# Designing a minibinder for a glutamine amidotransferase domain

A valine near the end of the target chain lay between two elements of the starting binder, touched by a strand and by a helix. The target was a glutamine amidotransferase domain-containing protein from a Candidatus Rokubacteria bacterium, possibly a single domain of it, and the minibinder had 77 residues. All structures and effects on binding described here came from prediction, not from laboratory measurement.

Target sequence: MEVARVGIVGDFDAGYEIHHTSDRALAQLGLRPQWVASSEVSAQRPEERLAGYAGLLIAPASRPYRSIAGVHAAIRFARERGVPLVGT

Starting binder: NLKKKKKYFNIIITVPTKNGKNKTVTYTIPLDKNSTKEAKEEVDELFDELIDELASEKDKEILRIFKELIKQYIKLL

This is the structural model for those sequences.
């Protein structure tokens, strides 16, 4: 696998253009986006879902996240493990 | 009640730094005072300063790509 993977933490909404832009832009810029639902991030063991990404993106939300605790855990994971993260 | 307009665009950034201290930064770009061009320029300034702090070129490359993505988000708002 030659292409760095980016985890997009958020709850994909097919009707939200910014979510489609996230996929398209990351792919065009040479990264492999992979969505991780906020509810799939364990507050206790976030590495189970988040290990191995070269970077993390917290997707903008059109609705409240399914798990705000999962979003917070992703931010904490990135800080503690030294993974570049951007959220909006 | 007036139609609400988004006044701010908030950015959270986690930066792996050379000193071994990983840092989370929150930045707010006012949208009601800035054109889209001005907002994108603020994103460039923020990311370019933070990128100088990173230890590896791979981390810098990831953040450069994230910078371009954030500018695309601003265009859509």
């Amino acid at each position: 696998m030659e292409v760095a993977r980016v985890g997009i933490v958020g709850d994909f909404d097919a009707g939200y253009e910014i979510h489609h832009t996230s996929d398209r832009a990351l792919a065009q810029l040479g990264l492999r986006p992979q969505w991780v639902a906020s509810s799939e991030v364990s507050a206790q063991r976030p590495e189970e879902r988040l290990a191995g990404y070269a970077g993390l993106l917290i997707a903008p939300a059109s609705r409240p996240y399914r798990s705000i605790a999962g979003v917070h855990a992703a931010i904490r994971f990135a800080r503690e493990r030294g993974v570049p993260l951007v959220g909006t | 009640n007036l139609k609400k307009k988004k006044k701010y665009f908030n950015i959270i950034i986690t930066v792996p730094t050379k000193n071994g201290k990983n840092k989370t930064v929150t930045y707010t770009i006012p949208l009601d005072k800035n054109s889209t061009k001005e907002a994108k320029e603020e994103v460039d300034e923020l990311f370019d300063e933070l990128i100088d702090e990173l230890a590896s070129e791979k981390d810098k490359e990831i953040l450069r790509i994230f910078k371009e993505l954030i500018k695309q988000y601003i265009k859509l708002l």

That valine was the target's Val86. The binder's first strand made backbone hydrogen bonds to its neighbours, Leu85 and Gly87, while the binder's second helix covered a largely hydrophobic surface. Each variant was built on the running best, initially the starting binder.

## 1. Positions 13 and 63

With leucine in place of Ile13 and methionine in place of Leu63, the binder was predicted to hold the target about as firmly. The new side chains still met the target's Val86 and Pro84, respectively, as befits swaps among similar hydrophobic residues. Neither was kept.

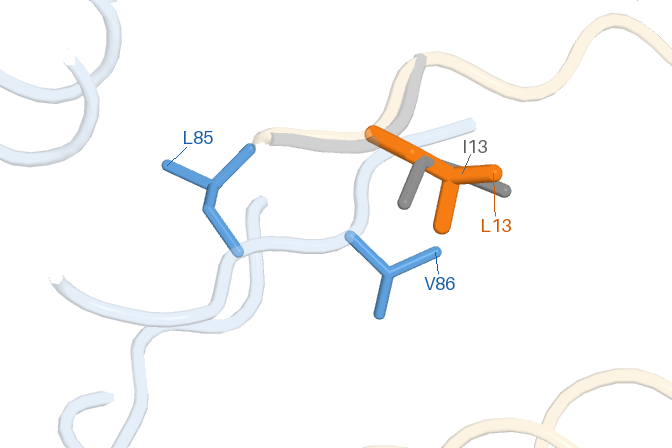
Leucine in place of Ile13 near the target's Leu85 and Val86, with the old side chain gray, the new one orange and target residues blue. The close-ups each come from a single predicted structure, whose polar contacts are dashed; the description keeps to bonds found in a majority of the models.

## 2. Positions 66 and 69

For valine in place of Phe66 and glutamine in place of Leu69, binding was expected to fall steeply. The binder's Phe66 had filled a pocket formed by the target's Val6, Leu26, Gly55, Leu56 and Val86, while Leu69 had covered the target's Leu26 and Leu57. No reliable pose emerged, plausibly because this greasy surface lost both bulk and nonpolar cover.

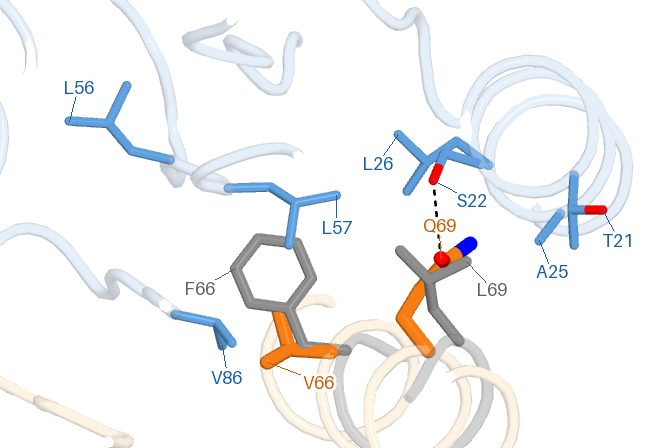
Valine in place of Phe66 and glutamine in place of Leu69, with the target's Leu26, Leu56, Leu57 and Val86.

## 3. Positions 10, 16 and 69

Tyrosine in place of Asn10, leucine in place of Pro16 and lysine in place of Leu69 made predicted binding deteriorate sharply versus the running best. The binder shifted pose. The tyrosine gained contact with the target's Leu85, Gly87 and Thr88, but position 16 lost its seat on the target's Gly82, Val83 and Pro84. The lysine traded hydrophobic packing for a hydrogen bond to the backbone of the target's Leu29.

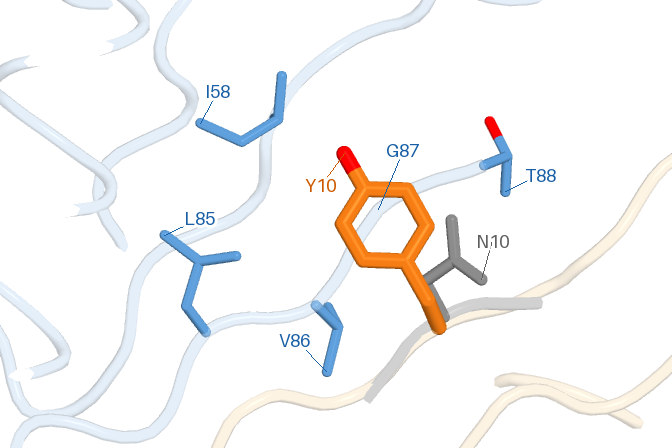
Tyrosine in place of Asn10 near the target's Leu85, Gly87 and Thr88, with the old binder laid onto the new pose.

## 4. Positions 12 and 22

Leucine in place of Ile12 and threonine in place of Asn22 rendered the binder more potent in the prediction. Position 12 kept its backbone bond to the target's Gly87 but left Ile75, and position 22 still bonded to the backbone of the target's Arg79. Some packing elsewhere disappeared, so the contacts did not explain the gain. This variant became the running best.

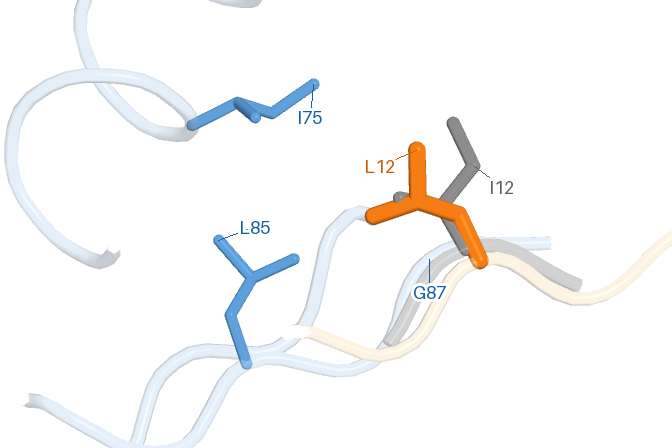
Leucine in place of Ile12, with the target's Ile75, Leu85 and Gly87.

## 5. Positions 10, 14 and 32

Computed affinity after proline in place of Asn10, isoleucine in place of Thr14 and glycine in place of Asp32 was essentially unchanged. The isoleucine reached beyond the target's Leu85 to Ile75, Ala78 and Arg79, while positions 10 and 32 contributed little contact. The wider packing brought no net benefit, and the running best stood.

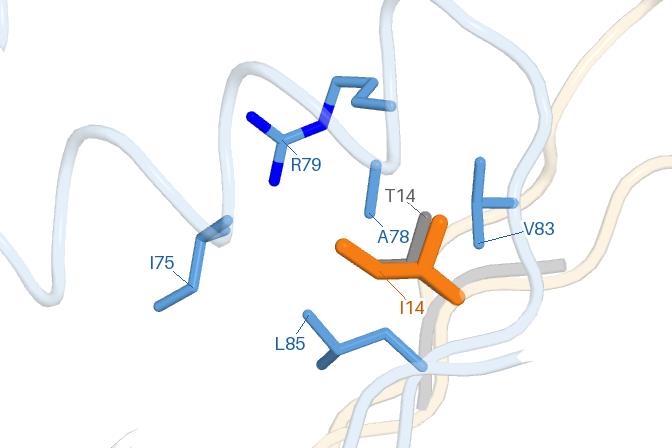
Isoleucine in place of Thr14, among the target's Ile75, Ala78, Arg79 and Leu85.

## 6. Positions 14 and 74

With isoleucine in place of Thr14 and valine in place of Ile74, the modelled binder held the target about as firmly. The binder's Ile14 filled the same patch, and its Leu12 packed on the target's Ile75, Leu85 and Gly87. Position 74 made no lasting contact. Again, nothing was carried forward.

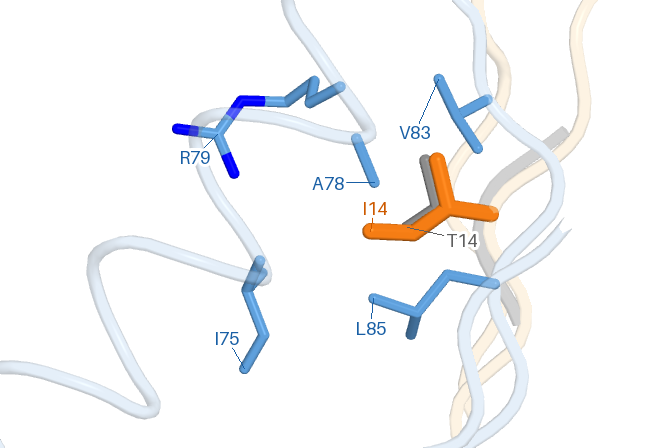
Isoleucine in place of Thr14, beside the target's Ile75, Arg79 and Leu85.

## 7. Positions 12, 13 and 59

For arginine in place of Leu12, glycine in place of Ile13 and tryptophan in place of Asp59, expected binding fell heavily. The backbone bond to the target's Gly87 survived, and the tryptophan still met the target's Pro84. However, binder positions 13 and 70 both lost their packing on Val86. Glycine may have exposed that valine and loosened the strand, though any of the mutations could have contributed.

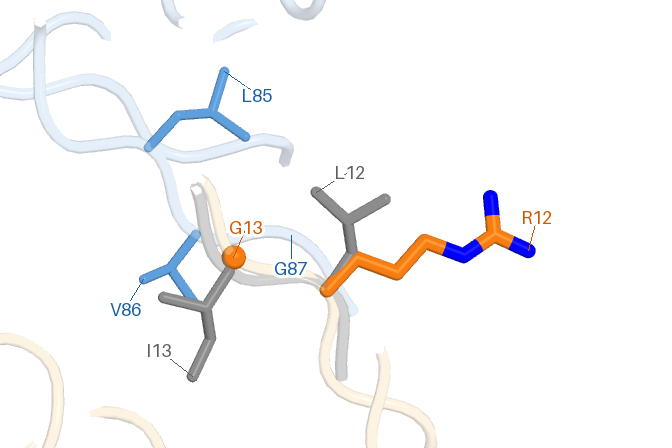
Arginine in place of Leu12 and glycine in place of Ile13, along the target's Leu85, Val86 and Gly87.

## 8. Positions 10, 12 and 66

Serine in place of Asn10, proline in place of Leu12 and histidine in place of Phe66 left predicted binding far below the running best. The binder could not be placed with confidence. Proline lacks the backbone NH used in strand pairing, and histidine is polar for a hydrophobic pocket, so either could have been responsible.

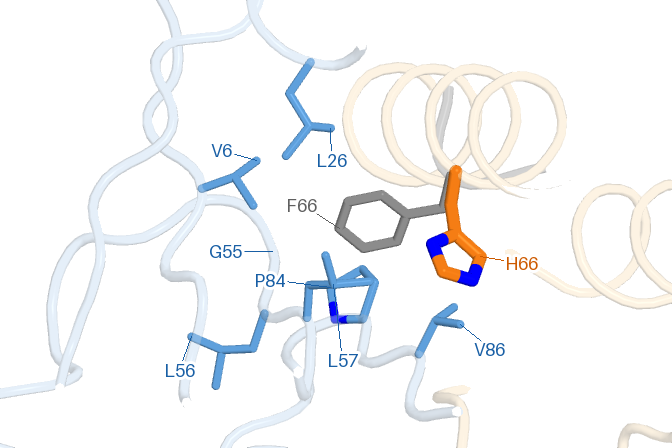
Histidine in place of Phe66 near the target's Val6, Leu56 and Val86, with the variant laid onto the earlier pose.

## 9. Positions 9, 58 and 62

Asparagine in place of Phe9, phenylalanine in place of Lys58 and tyrosine in place of Ile62 rendered the binder far less potent in the model. The binder's Phe9 had rested on the target's Thr88, Ile62 had met Leu31 and Ala54, and Lys58 had only grazed Ala54. The new rings may have crowded that corner, but the pose was too uncertain to tell.

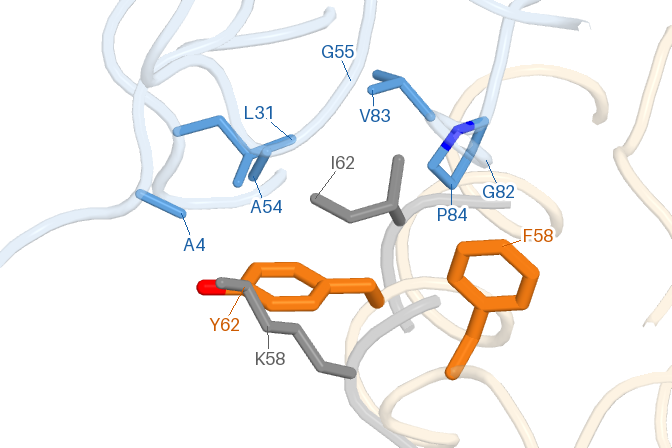
Tyrosine in place of Ile62 and phenylalanine in place of Lys58, near the target's Leu31, Ala54 and Pro84.

## 10. Positions 9 and 66

Predicted affinity after proline in place of Phe9 and isoleucine in place of Phe66 was greatly reduced. Position 9 let go of the target's Thr88, and position 66 retained only the target's Val86. Isoleucine, although hydrophobic, appeared too short to fill the pocket.

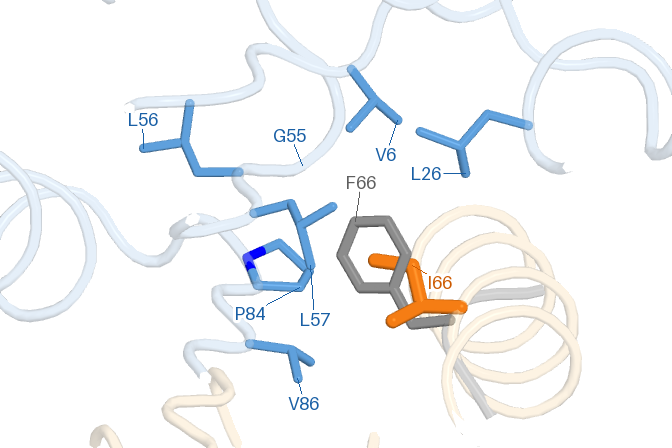
Isoleucine in place of Phe66, with the target's Val6, Leu26, Leu56 and Val86.

## 11. Positions 11, 13 and 66

With serine in place of Ile11, phenylalanine in place of Ile13 and valine in place of Phe66, the binder was predicted to hold far less firmly. All these binder positions had bordered the target's Val86, and no dependable pose remained. A ring on the strand apparently could not make up for the one removed from the helix.

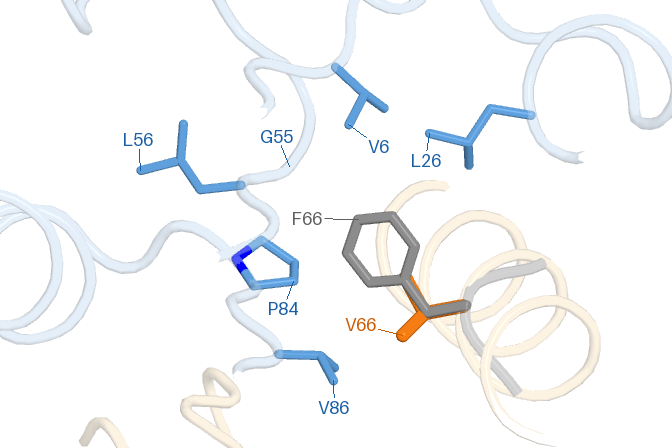
Valine in place of Phe66 near the target's Val6, Leu56 and Val86, with the variant laid onto the earlier pose.

## 12. Positions 12, 14 and 22

For isoleucine in place of Leu12, valine in place of Thr14 and asparagine in place of Thr22, binding was expected to hold. Restoring the starting Ile12 recovered contact with the target's Ile75, and the valine packed on the target's Ala78, Arg79 and Leu85. It may have offset the reversions, but the variant was not adopted.

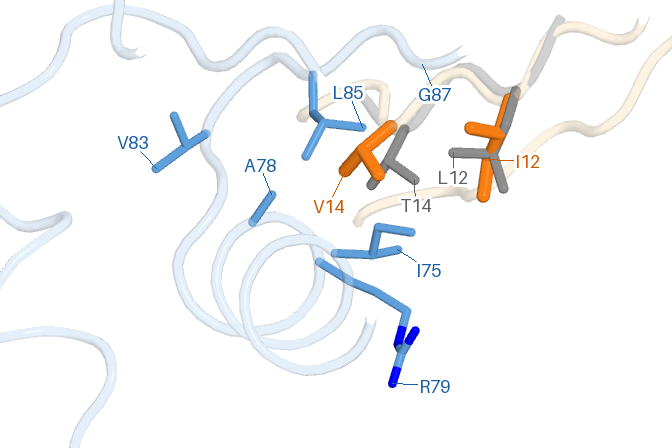
Valine in place of Thr14 and isoleucine in place of Leu12, with the target's Ile75, Ala78, Arg79 and Leu85.

## 13. Positions 14, 69 and 77

Valine in place of Thr14, isoleucine in place of Leu69 and phenylalanine in place of Leu77 made computed binding deteriorate versus the running best. The valine packed as before, and the phenylalanine reached the target's Ile18. Position 69 exchanged the target's Leu57 for Ala25, suggesting that side-chain shape mattered there as well as hydrophobicity.

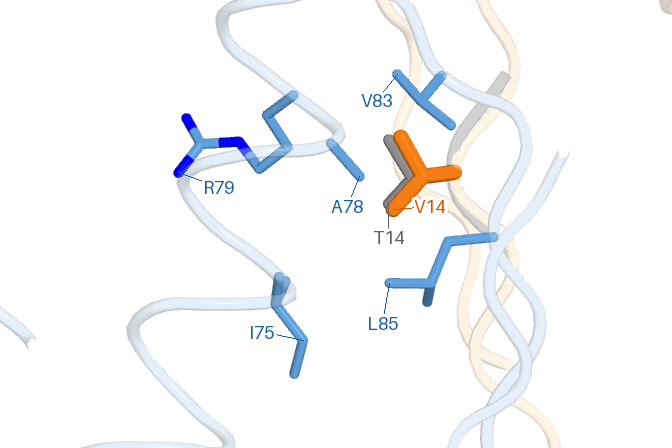
Valine in place of Thr14, with the target's Ala78, Arg79 and Leu85.

## 14. Positions 11, 12 and 73

Phenylalanine in place of Ile11, isoleucine in place of Leu12 and histidine in place of Tyr73 rendered the modelled binder much less potent. The phenylalanine found the target's Thr88. Histidine preserved the hydrogen bond to the target's Ser22 and contact with Ile18, but lost Pro60 and Thr88. The hydrogen bond alone thus seemed insufficient without tyrosine's larger ring.

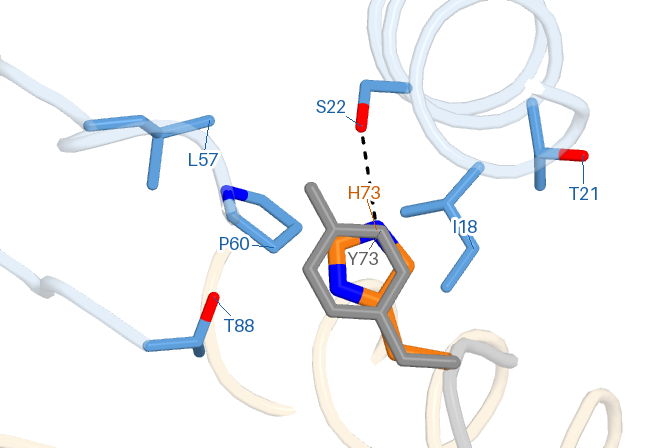
Histidine in place of Tyr73, among the target's Ile18, Ser22, Pro60 and Thr88.

## 15. Positions 14, 65 and 69

Expected affinity after tyrosine in place of Thr14, methionine in place of Ile65 and glutamine in place of Leu69 was sharply reduced. The tyrosine reached the target's Ile75 and Arg79 but stopped packing on Leu85, while methionine kept the target's Leu29 and Leu31. Glutamine lost the target's Leu57, as every replacement at position 69 with a defined pose had done.

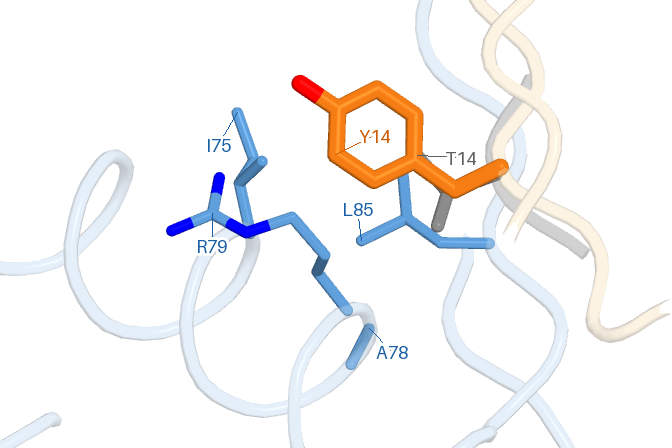
Tyrosine in place of Thr14, with the target's Ile75, Arg79 and Leu85.

## 16. Positions 9, 16 and 59

With lysine in place of Phe9, alanine in place of Pro16 and asparagine in place of Asp59, the binder was computed to hold much less firmly. Lysine still touched the target's Thr88 and asparagine its Pro84, but alanine retained only Gly82. Losing the rigid proline or the hydrophobic phenylalanine may have mattered more than these modest changes suggested.

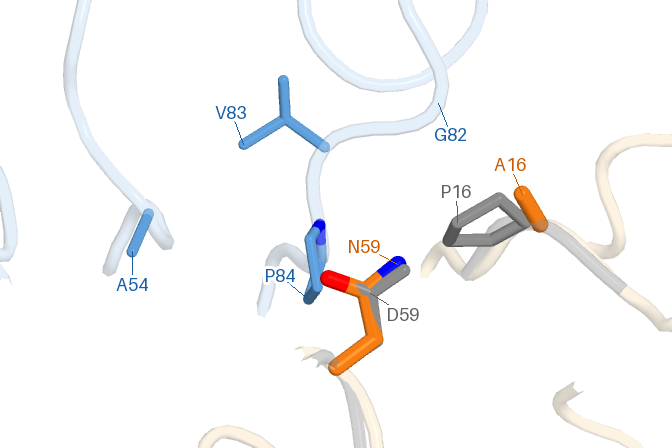
Alanine in place of Pro16 and asparagine in place of Asp59, near the target's Gly82, Val83 and Pro84.

## 17. Positions 10, 14 and 59

For proline in place of Asn10, isoleucine in place of Thr14 and asparagine in place of Asp59, binding was expected to rise. The binder's Ile14 and Leu12 both packed on the target's Ile75 and Leu85, although some contacts with Val86 and Leu26 faded. Variant 5 had shared the proline and isoleucine without a gain, so removing the charge beside the target's Pro84 may have helped, as may retaining the binder's Asp32. This variant became the running best.

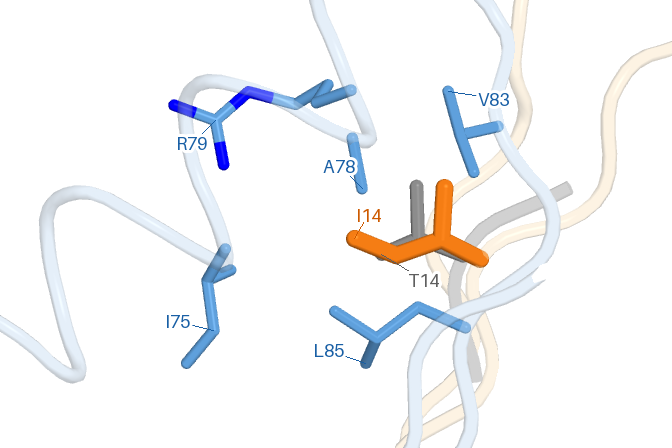
Isoleucine in place of Thr14, with the target's Ile75, Ala78, Arg79 and Leu85.

## 18. Positions 9, 13 and 17

With leucine in place of Phe9, valine in place of Ile13 and lysine in place of Thr17, predicted binding held steady versus the running best. Leucine maintained contact with the target's Thr88, suggesting that a ring was dispensable there. Position 13 still only brushed the target, and position 17 stayed clear. None was retained.

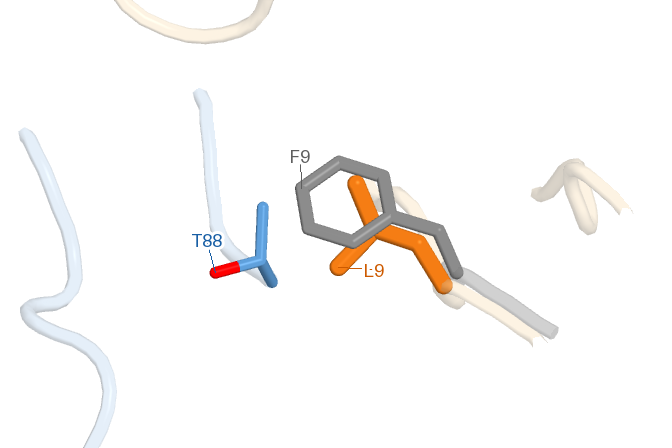
Leucine in place of Phe9, beside the target's Thr88.

## 19. Positions 12 and 62

Tyrosine in place of Leu12 and lysine in place of Ile62 rendered the binder far less potent in the prediction. Tyrosine kept its predecessor's contacts, but lysine lost the target's Leu31 and Pro84, retaining only Ala54. A charge in this nonpolar corner was the likelier cause, and the running best stood.

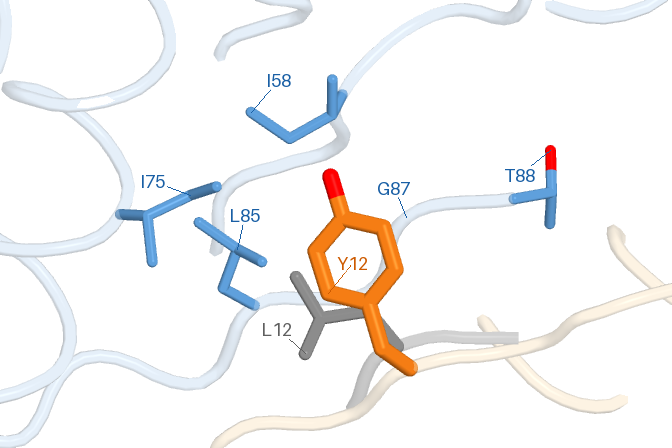
Tyrosine in place of Leu12, with the target's Ile75, Leu85 and Gly87.

## The final design

Variant 17 was the best overall, carrying Pro10, Leu12, Ile14, Thr22 and Asn59. It was predicted to bind far better than the starting design, with a confidently modelled interface.

Final binder: NLKKKKKYFPILIIVPTKNGKTKTVTYTIPLDKNSTKEAKEEVDELFDELIDELASEKNKEILRIFKELIKQYIKLL

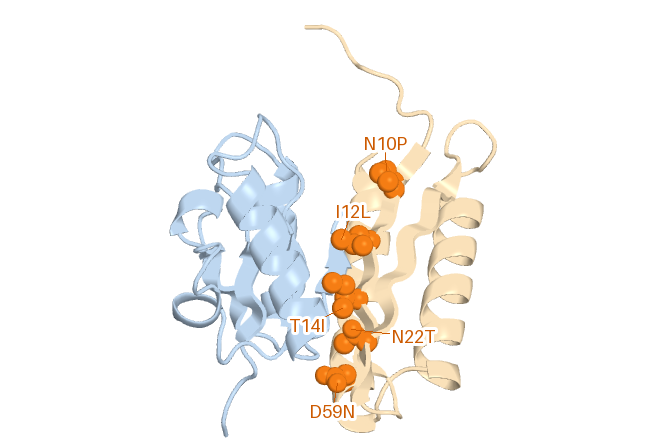
The whole final complex, with the target pale blue, the binder pale orange and side chains that differ from the start as orange spheres.

The predictions favored a binder strand paired with the target's Leu85 and Gly87, with medium-sized hydrophobic side chains at binder positions 12 and 14 covering the target's Ile75 and Leu85. They also favored a hydrophobic residue at position 9, proline at 16 against the target's loop, and Thr22 bonded to the backbone of the target's Arg79. Neutral Asn59 was part of the best combination.

On the binder's helix, they favored Phe66 in the pocket beside the target's Val86, Leu69 reaching Leu57, Ile62 against Leu31 and Pro84, and Tyr73 both packing and bonding to Ser22. Smaller side chains at binder positions 66 or 73, polar ones at 62 or 69, and glycine or proline at the strand's centre appeared only in variants predicted to bind far worse. They looked best avoided, although each was tested alongside other mutations.